# Minibinder designs against ribosome-binding factor A

The target was ribosome-binding factor A from an unclassified Planctomycetota bacterium.

Target sequence: MRVSRLLKQAISSVLQSELSDPRMGFVTVVKVEPASDLKSAKVYVSVLGEEPVSNLTMRALTHAAGFVRRSVGRLVTLKNVPTLEFVRDDSVKRSVRISRIIADAVEQEQSPQEPEDP

Starting minibinder sequence: REREREREREREREREQLVRPFEFRADFYLAVLEDMAASGDLGDLEAFFDVFVEPFKEAAAENEEATSAYNKVSDQYLRAVRRLRS

A model of the two together, with the target as the first chain:
């Protein structure tokens, strides 16, 4: 997990520093899964926004993978930075939806059984 | 009360964004355009420029460094389009 956390932080930093557009700032690195040989890593990202902009963002990240890898190499002390494969991951969106569903369910249970909390 | 203070903070952030000099960093955009062109992805190249680069033309014109960075990206884009269409 330490290599994953290091890469996640470095990749996030590169994307934040290199993107000028706040809309591109809607790219969130969810997790990084290095391969067991550390030659490659999958970078799971969440992209907020509607199609087709969100799909175009994913294609742009894929085309920038080499640039991001080189930039990460300047930030970390790994001898060989793995090649990066950007994969779209909507788990952040799902977590928000799940949290809202849980909140709604709790609110419904509180309505029939407990006073509403102001 | 709390909502009033949150609105004030949000307006402050928006005002700061509008006042701060626009910084257009070319390196990321150049890398994307270069790789899209090398891959022969003309459609992606054109869509990326139209969505993520062209809208900043006016904002980049607010200072010389941003203008220079924008023009560098625009010039590379035009060369790539010309190459792929020839």
């Amino acid at each position: 997990m330490r290599v994953s956390r290091l890469l996640k932080q470095a990749i996030s930093s590169v994307l934040q520093s290199e993107l000028s557009d706040p809309r591109m700032g809607f790219v969130t690195v969810v997790k990084v899964e290095p391969a067991s040989d550390l030659k490659s890593a999958k970078v799971y990202v969440s992209v907020l926004g509607e199609e087709p902009v969100s799909n175009l963002t994913m294609r742009a990240l894929t085309h920038a993978a080499g640039f991001v890898r080189r930039s990460v190499g300047r930030l970390v002390t790994l001898k060989n930075v793995p090649t990066l494969e950007f994969v779209r991951d909507d788990s952040v969106k799902r977590s928000v939806r799940i949290s809202r569903i849980i909140a709604d369910a709790v609110e419904q249970e509180q309505s029939p059984q407990e006073p509403e909390d102001p | 009360r709390e909502r009033e203070r949150e609105r004030e903070r949000e307006r402050e952030r928006e005002r700061e964004q509008l006042v701060r000099p626009f910084e257009f960093r070319a390196d990321f955009y150049l890398a994307v355009l270069e790789d899209m062109a090398a891959s022969g992805d003309l459609g992606d190249l054109e869509a990326f420029f139209d969505v993520f680069v062209e809208p900043f033309k006016e904002a980049a014109a607010e200072n010389e460094e941003a203008t220079s960075a924008y023009n560098k990206v625009s010039d590379q884009y035009l060369r790539a389009v010309r190459r792929l269409r020839s």

The effect of each change was inferred from predicted structures, so structures and outcomes alike were computed rather than measured.

## 1. R3W, E62Q and A69I

Carrying R3W, E62Q and A69I, the binder was predicted to interact with the target more strongly than the starting design did. None of these positions made steady target contact before or after, but the pose shifted. Binder F24 gained contacts with target V14, E18 and L19, while binder R25 and F28 left target E18, breaking R25's salt bridge. Better burial of the F24 ring may have helped, though no single change could be credited. All three were kept, forming the baseline for the next comparison.

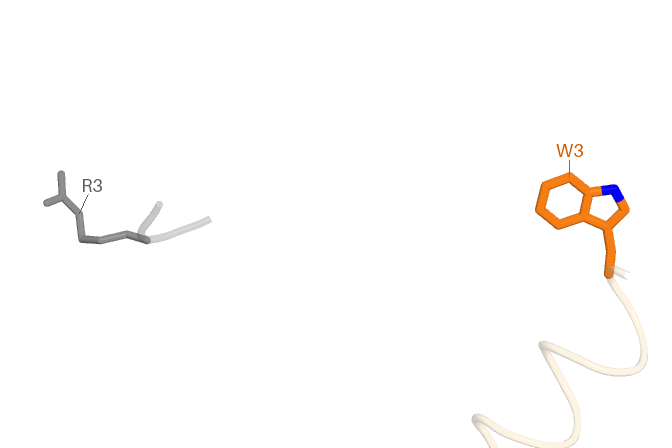
R3W, with the old binder laid onto the new pose and no target residue close enough to draw; close-ups show old side chains in gray, new ones in orange and target residues in blue. Each close-up shows one of several predicted models, with close polar atoms joined by dashes; the discussion ignores those that don't recur across predictions.

## 2. F28M, V51Y and F52L

With F28M, V51Y and F52L, the modeled binder held the target far less firmly. In binder helix 1, F28 had touched target L19, A64 and F67, whereas methionine kept only F67. In helix 2, leucine at 52 kept target R23 and M24 but lost L56 and T57, and tyrosine at 51 traded target R23 for P52 and V53. Removing both phenylalanine rings probably thinned the hydrophobic packing, although the individual effects could not be separated. The baseline stood.

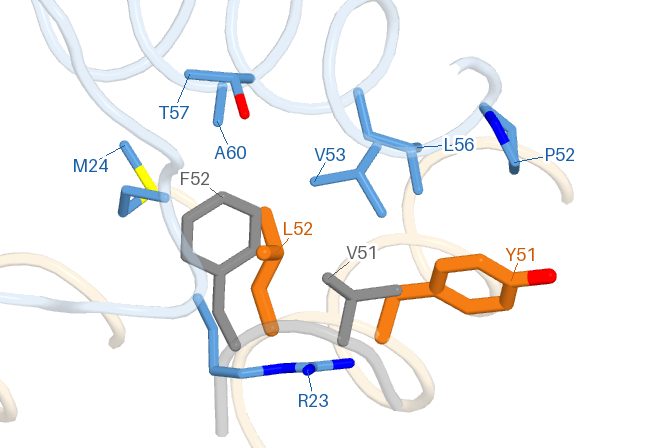
F52L and V51Y, with target R23, M24, P52, V53, L56 and T57.

## 3. L30M

When L30M was introduced, the prediction for binding was essentially unchanged. Neither leucine nor methionine at this helix 1 position made steady contact with the target, which probably explained why the swap mattered so little. It was not kept.

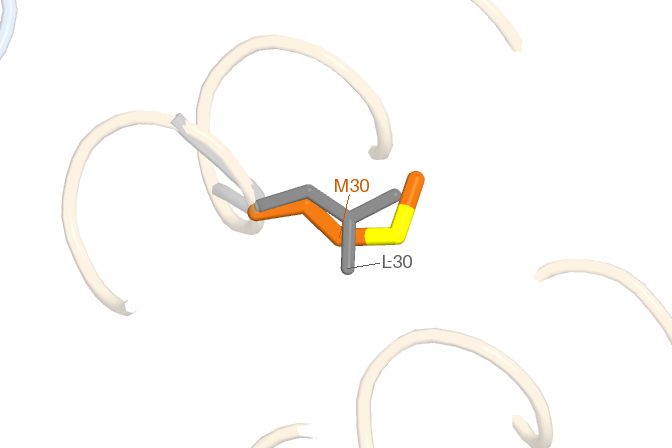
L30M, with no target residue close enough to draw.

## 4. M36L

On this prediction, M36L made binding much weaker. Binder M36, in helix 1, rested against target H63, and so did the leucine, so the contacts did not explain the loss. One possibility was that the flexible, unbranched methionine fitted beside the histidine ring better than a branched side chain could. Methionine stayed.

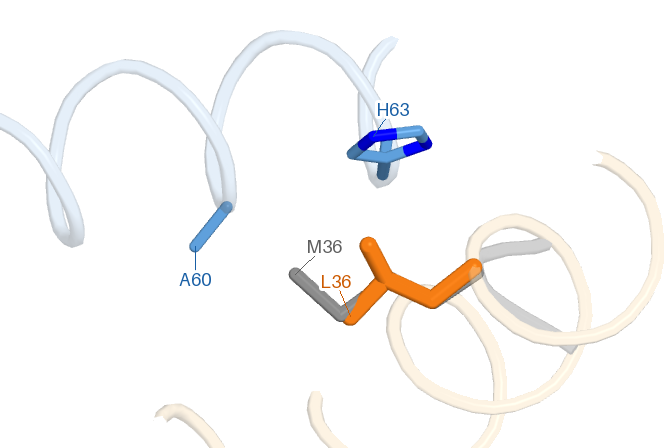
M36L, with target A60 and H63.

## 5. F24M, R25E and D44Q

F24M, R25E and D44Q were modeled together and appeared to impair binding severely. No reliable placement on the target was found. In the baseline, binder F24 lay against target V14, E18, L19, F67 and S71. Its helix 1 neighbor R25 formed a salt bridge with target D21 and a hydrogen bond to the backbone of target S20, while binder D44 in helix 2 paired with target R59.

The changes removed an aromatic ring, reversed the charge facing an aspartate and neutralized the charge facing an arginine. Any of these could have contributed, and none was kept.

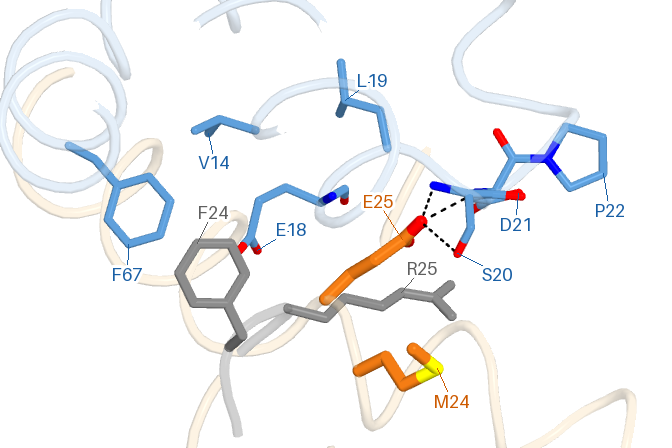
R25E and F24M, with target V14, E18, L19, S20, D21, P22 and F67.

## 6. V32L

Carrying V32L, the binder formed a far weaker predicted interaction than the baseline. Binder V32, in helix 1, sat against target A60 and A64. Leucine kept both and also reached target H63, but binder F24 lost target V14, L19 and F67, gaining only S17. The longer side chain may have propped the helix away from the target, costing more than the added contact was worth. Valine was retained.

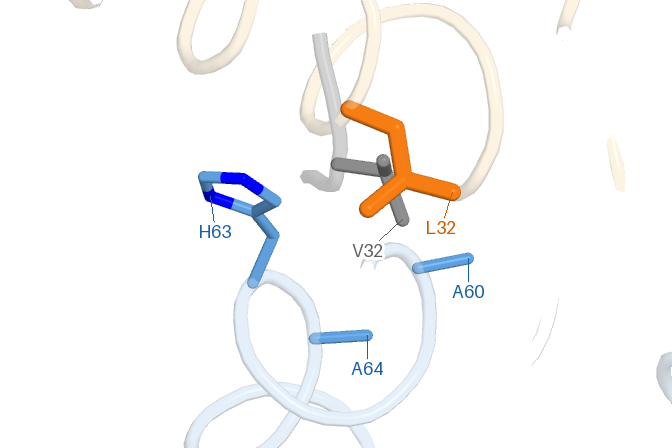
V32L, with target A60, H63 and A64.

## 7. F28L

With F28L, the binder was predicted to hold the target much less firmly. Leucine still touched target L19 and F67 but no longer reached A64. Binder R25 also lost its hydrogen bond to the target S20 backbone, and binder Y29 left target D21, while binder V51 picked up target V53. Hydrophobicity alone seemed insufficient at position 28, where the size and flat shape of the ring probably mattered. The baseline was unchanged.

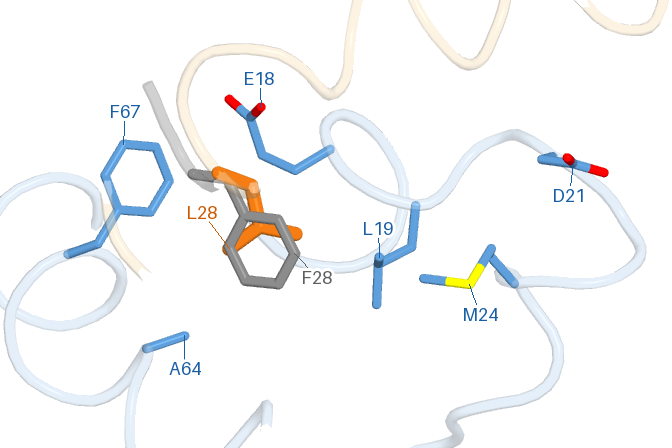
F28L, with target E18, L19, D21, M24, A64 and F67.

## 8. P21R

When P21R was introduced, predicted binding improved. Binder P21, in helix 1, had only grazed S20 in a target loop, whereas arginine formed a hydrogen bond to it. Proline has no hydrogen-bond donor, so a long polar side chain plausibly suited the serine better. Replacing proline could also have steadied the helix. P21R joined the baseline.

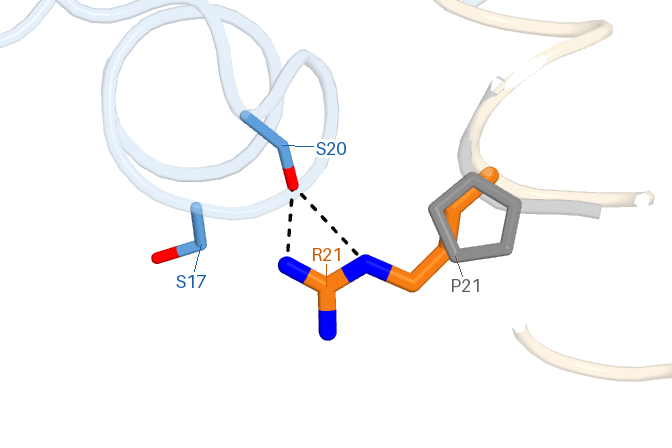
P21R, with target S17 and S20.

## 9. F28L with R21 present

On this prediction, F28L made binding weaker than in the updated baseline. The pose shifted, and leucine touched only target F67, giving up L19 and A64. Binder F24 lost target L19 and F67, and binder R25 no longer rested against target D21, although binder M36 gained target A60. As in design 7, the disturbance spread to neighbors, suggesting that the F28 ring helped seat this stretch of helix 1. The change was dropped.

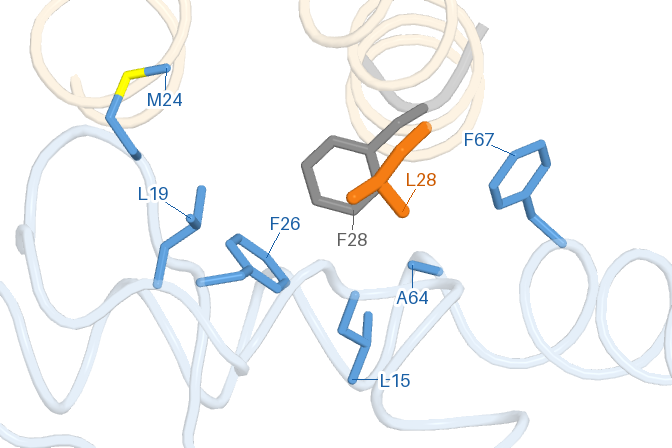
F28L, with target L15, L19, M24, F26, A64 and F67.

## 10. V32M

V32M was modeled next, and it appeared to impair binding greatly. The variant had no dependable bound arrangement, so there were no new contacts to compare with valine's fit against target A60 and A64. Since leucine had also fared badly here, the likely reason was that the two helices met too closely for a longer side chain, even a flexible one. Valine remained.

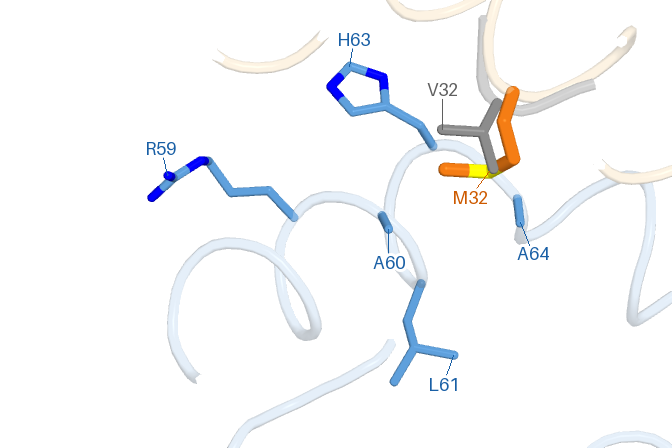
V32M laid onto the earlier design's pose, with target R59, A60, L61, H63 and A64.

## 11. D41E, G43D and N63D

Carrying D41E, G43D and N63D, the binder formed a predicted interaction that roughly matched the baseline's. In a binder loop, D41 had made no steady contact, while the longer glutamate formed a hydrogen bond to target H63. Binder positions 43 (helix 2) and 63 (a loop) stayed out of steady contact, and binder F28 gained target M24. The additions brought no evident benefit, and the changes were not kept.

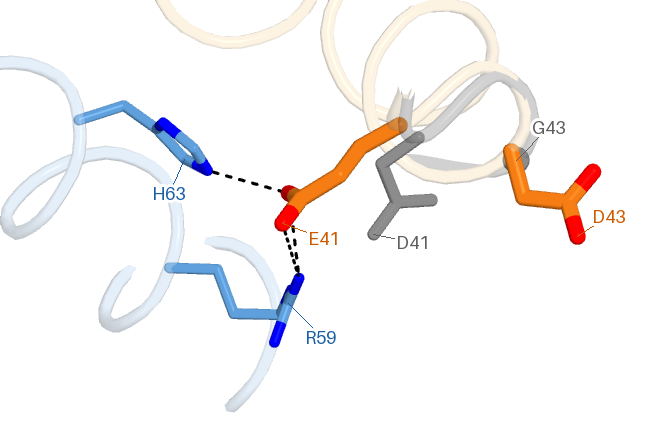
D41E and G43D, with target R59 and H63.

## 12. D41E

With D41E alone, the modeled binder held the target about as firmly as the baseline. The hydrogen bond to target H63 reappeared, so it did not depend on the other changes in design 11. That histidine already had a partner in binder D35, and a further bond from a loop may barely have repaid the cost of shedding water and restraining the glutamate. The baseline kept D41.

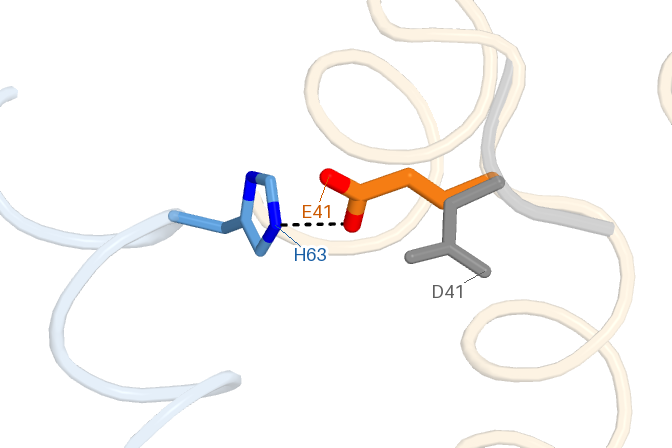
D41E, with target H63.

## 13. D35N, M36A and A47F

When D35N, M36A and A47F were introduced, predicted binding was heavily impaired. Asparagine at 35 preserved the hydrogen bond and packing with target H63, but alanine at 36 scarcely reached that residue. In helix 2, phenylalanine at 47 touched target L56, as alanine had. Binder V32 and D44 gained target H63 and binder F48 gained target R59, while binder Y29 lost target D21 and binder F52 lost target T57.

Lost charge at 35, lost packing at 36 or crowding at 47 could each have been responsible. None of the changes was carried forward.

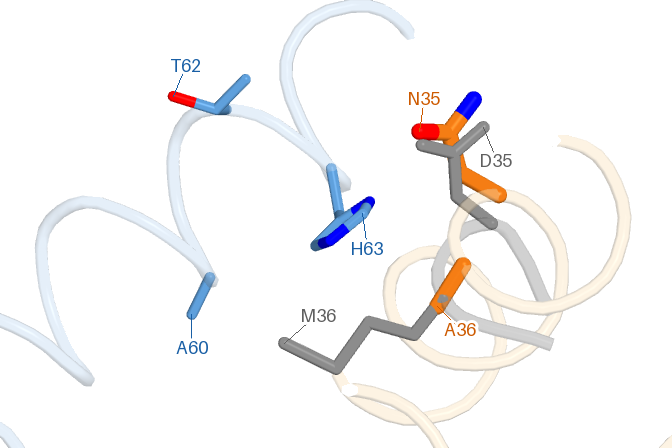
D35N and M36A, with target A60, T62 and H63.

## 14. R21K

On this prediction, R21K made binding little different. Lysine only brushed target S20, without arginine's hydrogen bond. That bond therefore seemed dispensable, and the gain in design 8 may have owed more to removing proline or adding a positive charge, which both residues did. Arginine stayed in the baseline.

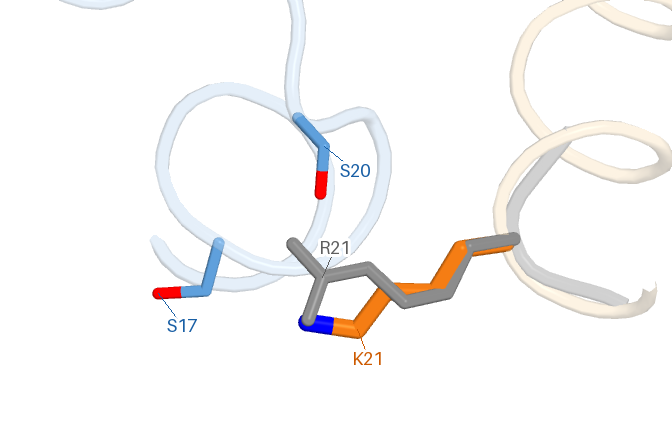
R21K, with target S17 and S20.

## 15. D27P, A47R and F52M

D27P, A47R and F52M were modeled together and appeared to impair binding drastically. The binder could not be placed on the target with confidence. In the baseline, binder D27 touched target F67, binder A47 touched target L56, and binder F52 lay against target R23, M24, L56 and T57. Proline could have distorted helix 1, arginine put a bulky charge beside a leucine, and methionine lacked the broad ring of F52. The cause was not isolated, and the baseline stood.

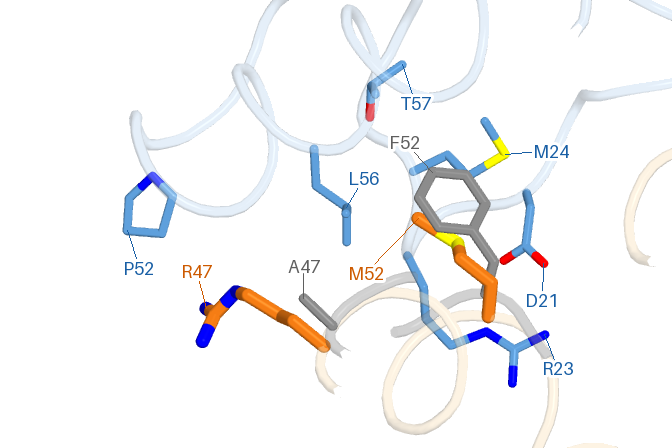
F52M and A47R, with target D21, R23, M24, P52, L56 and T57.

## 16. S86Q

Carrying S86Q, the binder was predicted to interact about as strongly as the baseline. Position 86 was the binder's C-terminal residue and made no steady target contact as serine or glutamine, so little effect was to be expected from this polar swap. It was not kept.

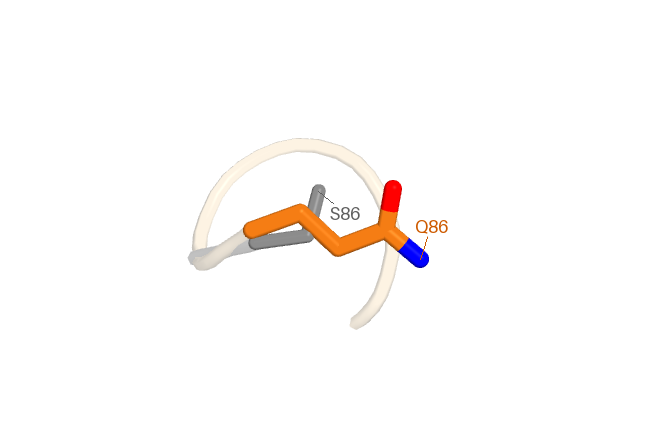
S86Q, with no target residue close enough to draw.

## 17. F28I

With F28I, the binder was predicted to hold the target far less firmly. No trustworthy bound structure emerged. Isoleucine, smaller than phenylalanine and branched next to the backbone, presumably could not span target L19, A64 and F67, consistent with the leucine results. Phenylalanine was retained.

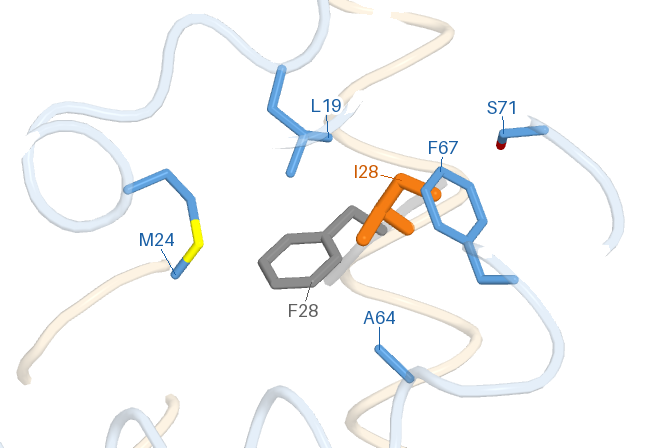
F28I laid onto the earlier design's pose, with target L19, M24, A64, F67 and S71.

## Final design

The best design overall was design 8, carrying R3W, P21R, E62Q and A69I. It was predicted to bind better than the starting design, with a confidently modeled interface.

Final sequence: REWEREREREREREREQLVRRFEFRADFYLAVLEDMAASGDLGDLEAFFDVFVEPFKEAAAQNEEATSIYNKVSDQYLRAVRRLRS

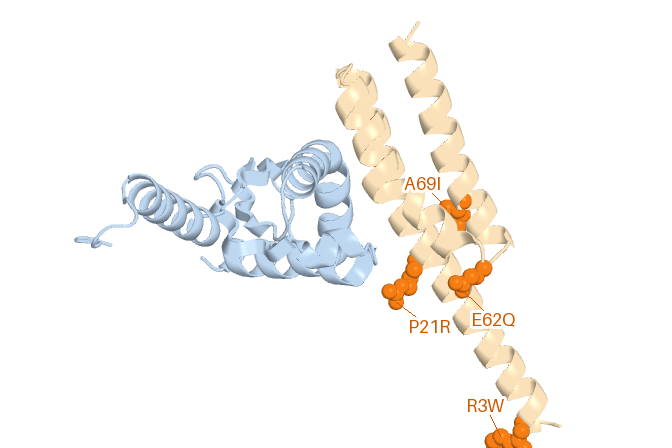
The final complex, with the target in pale blue, the binder in pale orange and side chains that differ from the start as orange spheres.

## What the target wants from a binder

The predictions favored a closely fitted hydrophobic core on binder helices 1 and 2. The clearest preferences were phenylalanine at 28 against target L19, A64 and F67, a compact valine at 32 against target A60 and A64, and methionine at 36 against target H63. Binder F24, covering target V14, L19 and F67, and binder F52, covering target M24, L56 and T57, also appeared to want aromatic rings, although they were only replaced alongside other changes. The same caution applied to keeping binder A47 and V51 small beside target L56.

Around this core, the favored design matched charges, with binder R25 facing target D21 and binder D44 facing target R59, while binder D35 hydrogen-bonded to target H63. These too were tested only in combinations. At binder position 21, near target S20, arginine was preferred to proline, and lysine served about equally well.

The predictions argued against aliphatic replacements at 28, longer side chains at 32 and leucine at 36. An extra hydrogen bond from position 41 offered no clear gain. Changes away from the interface were mostly neutral, though one set improved predicted binding along with a shift in pose.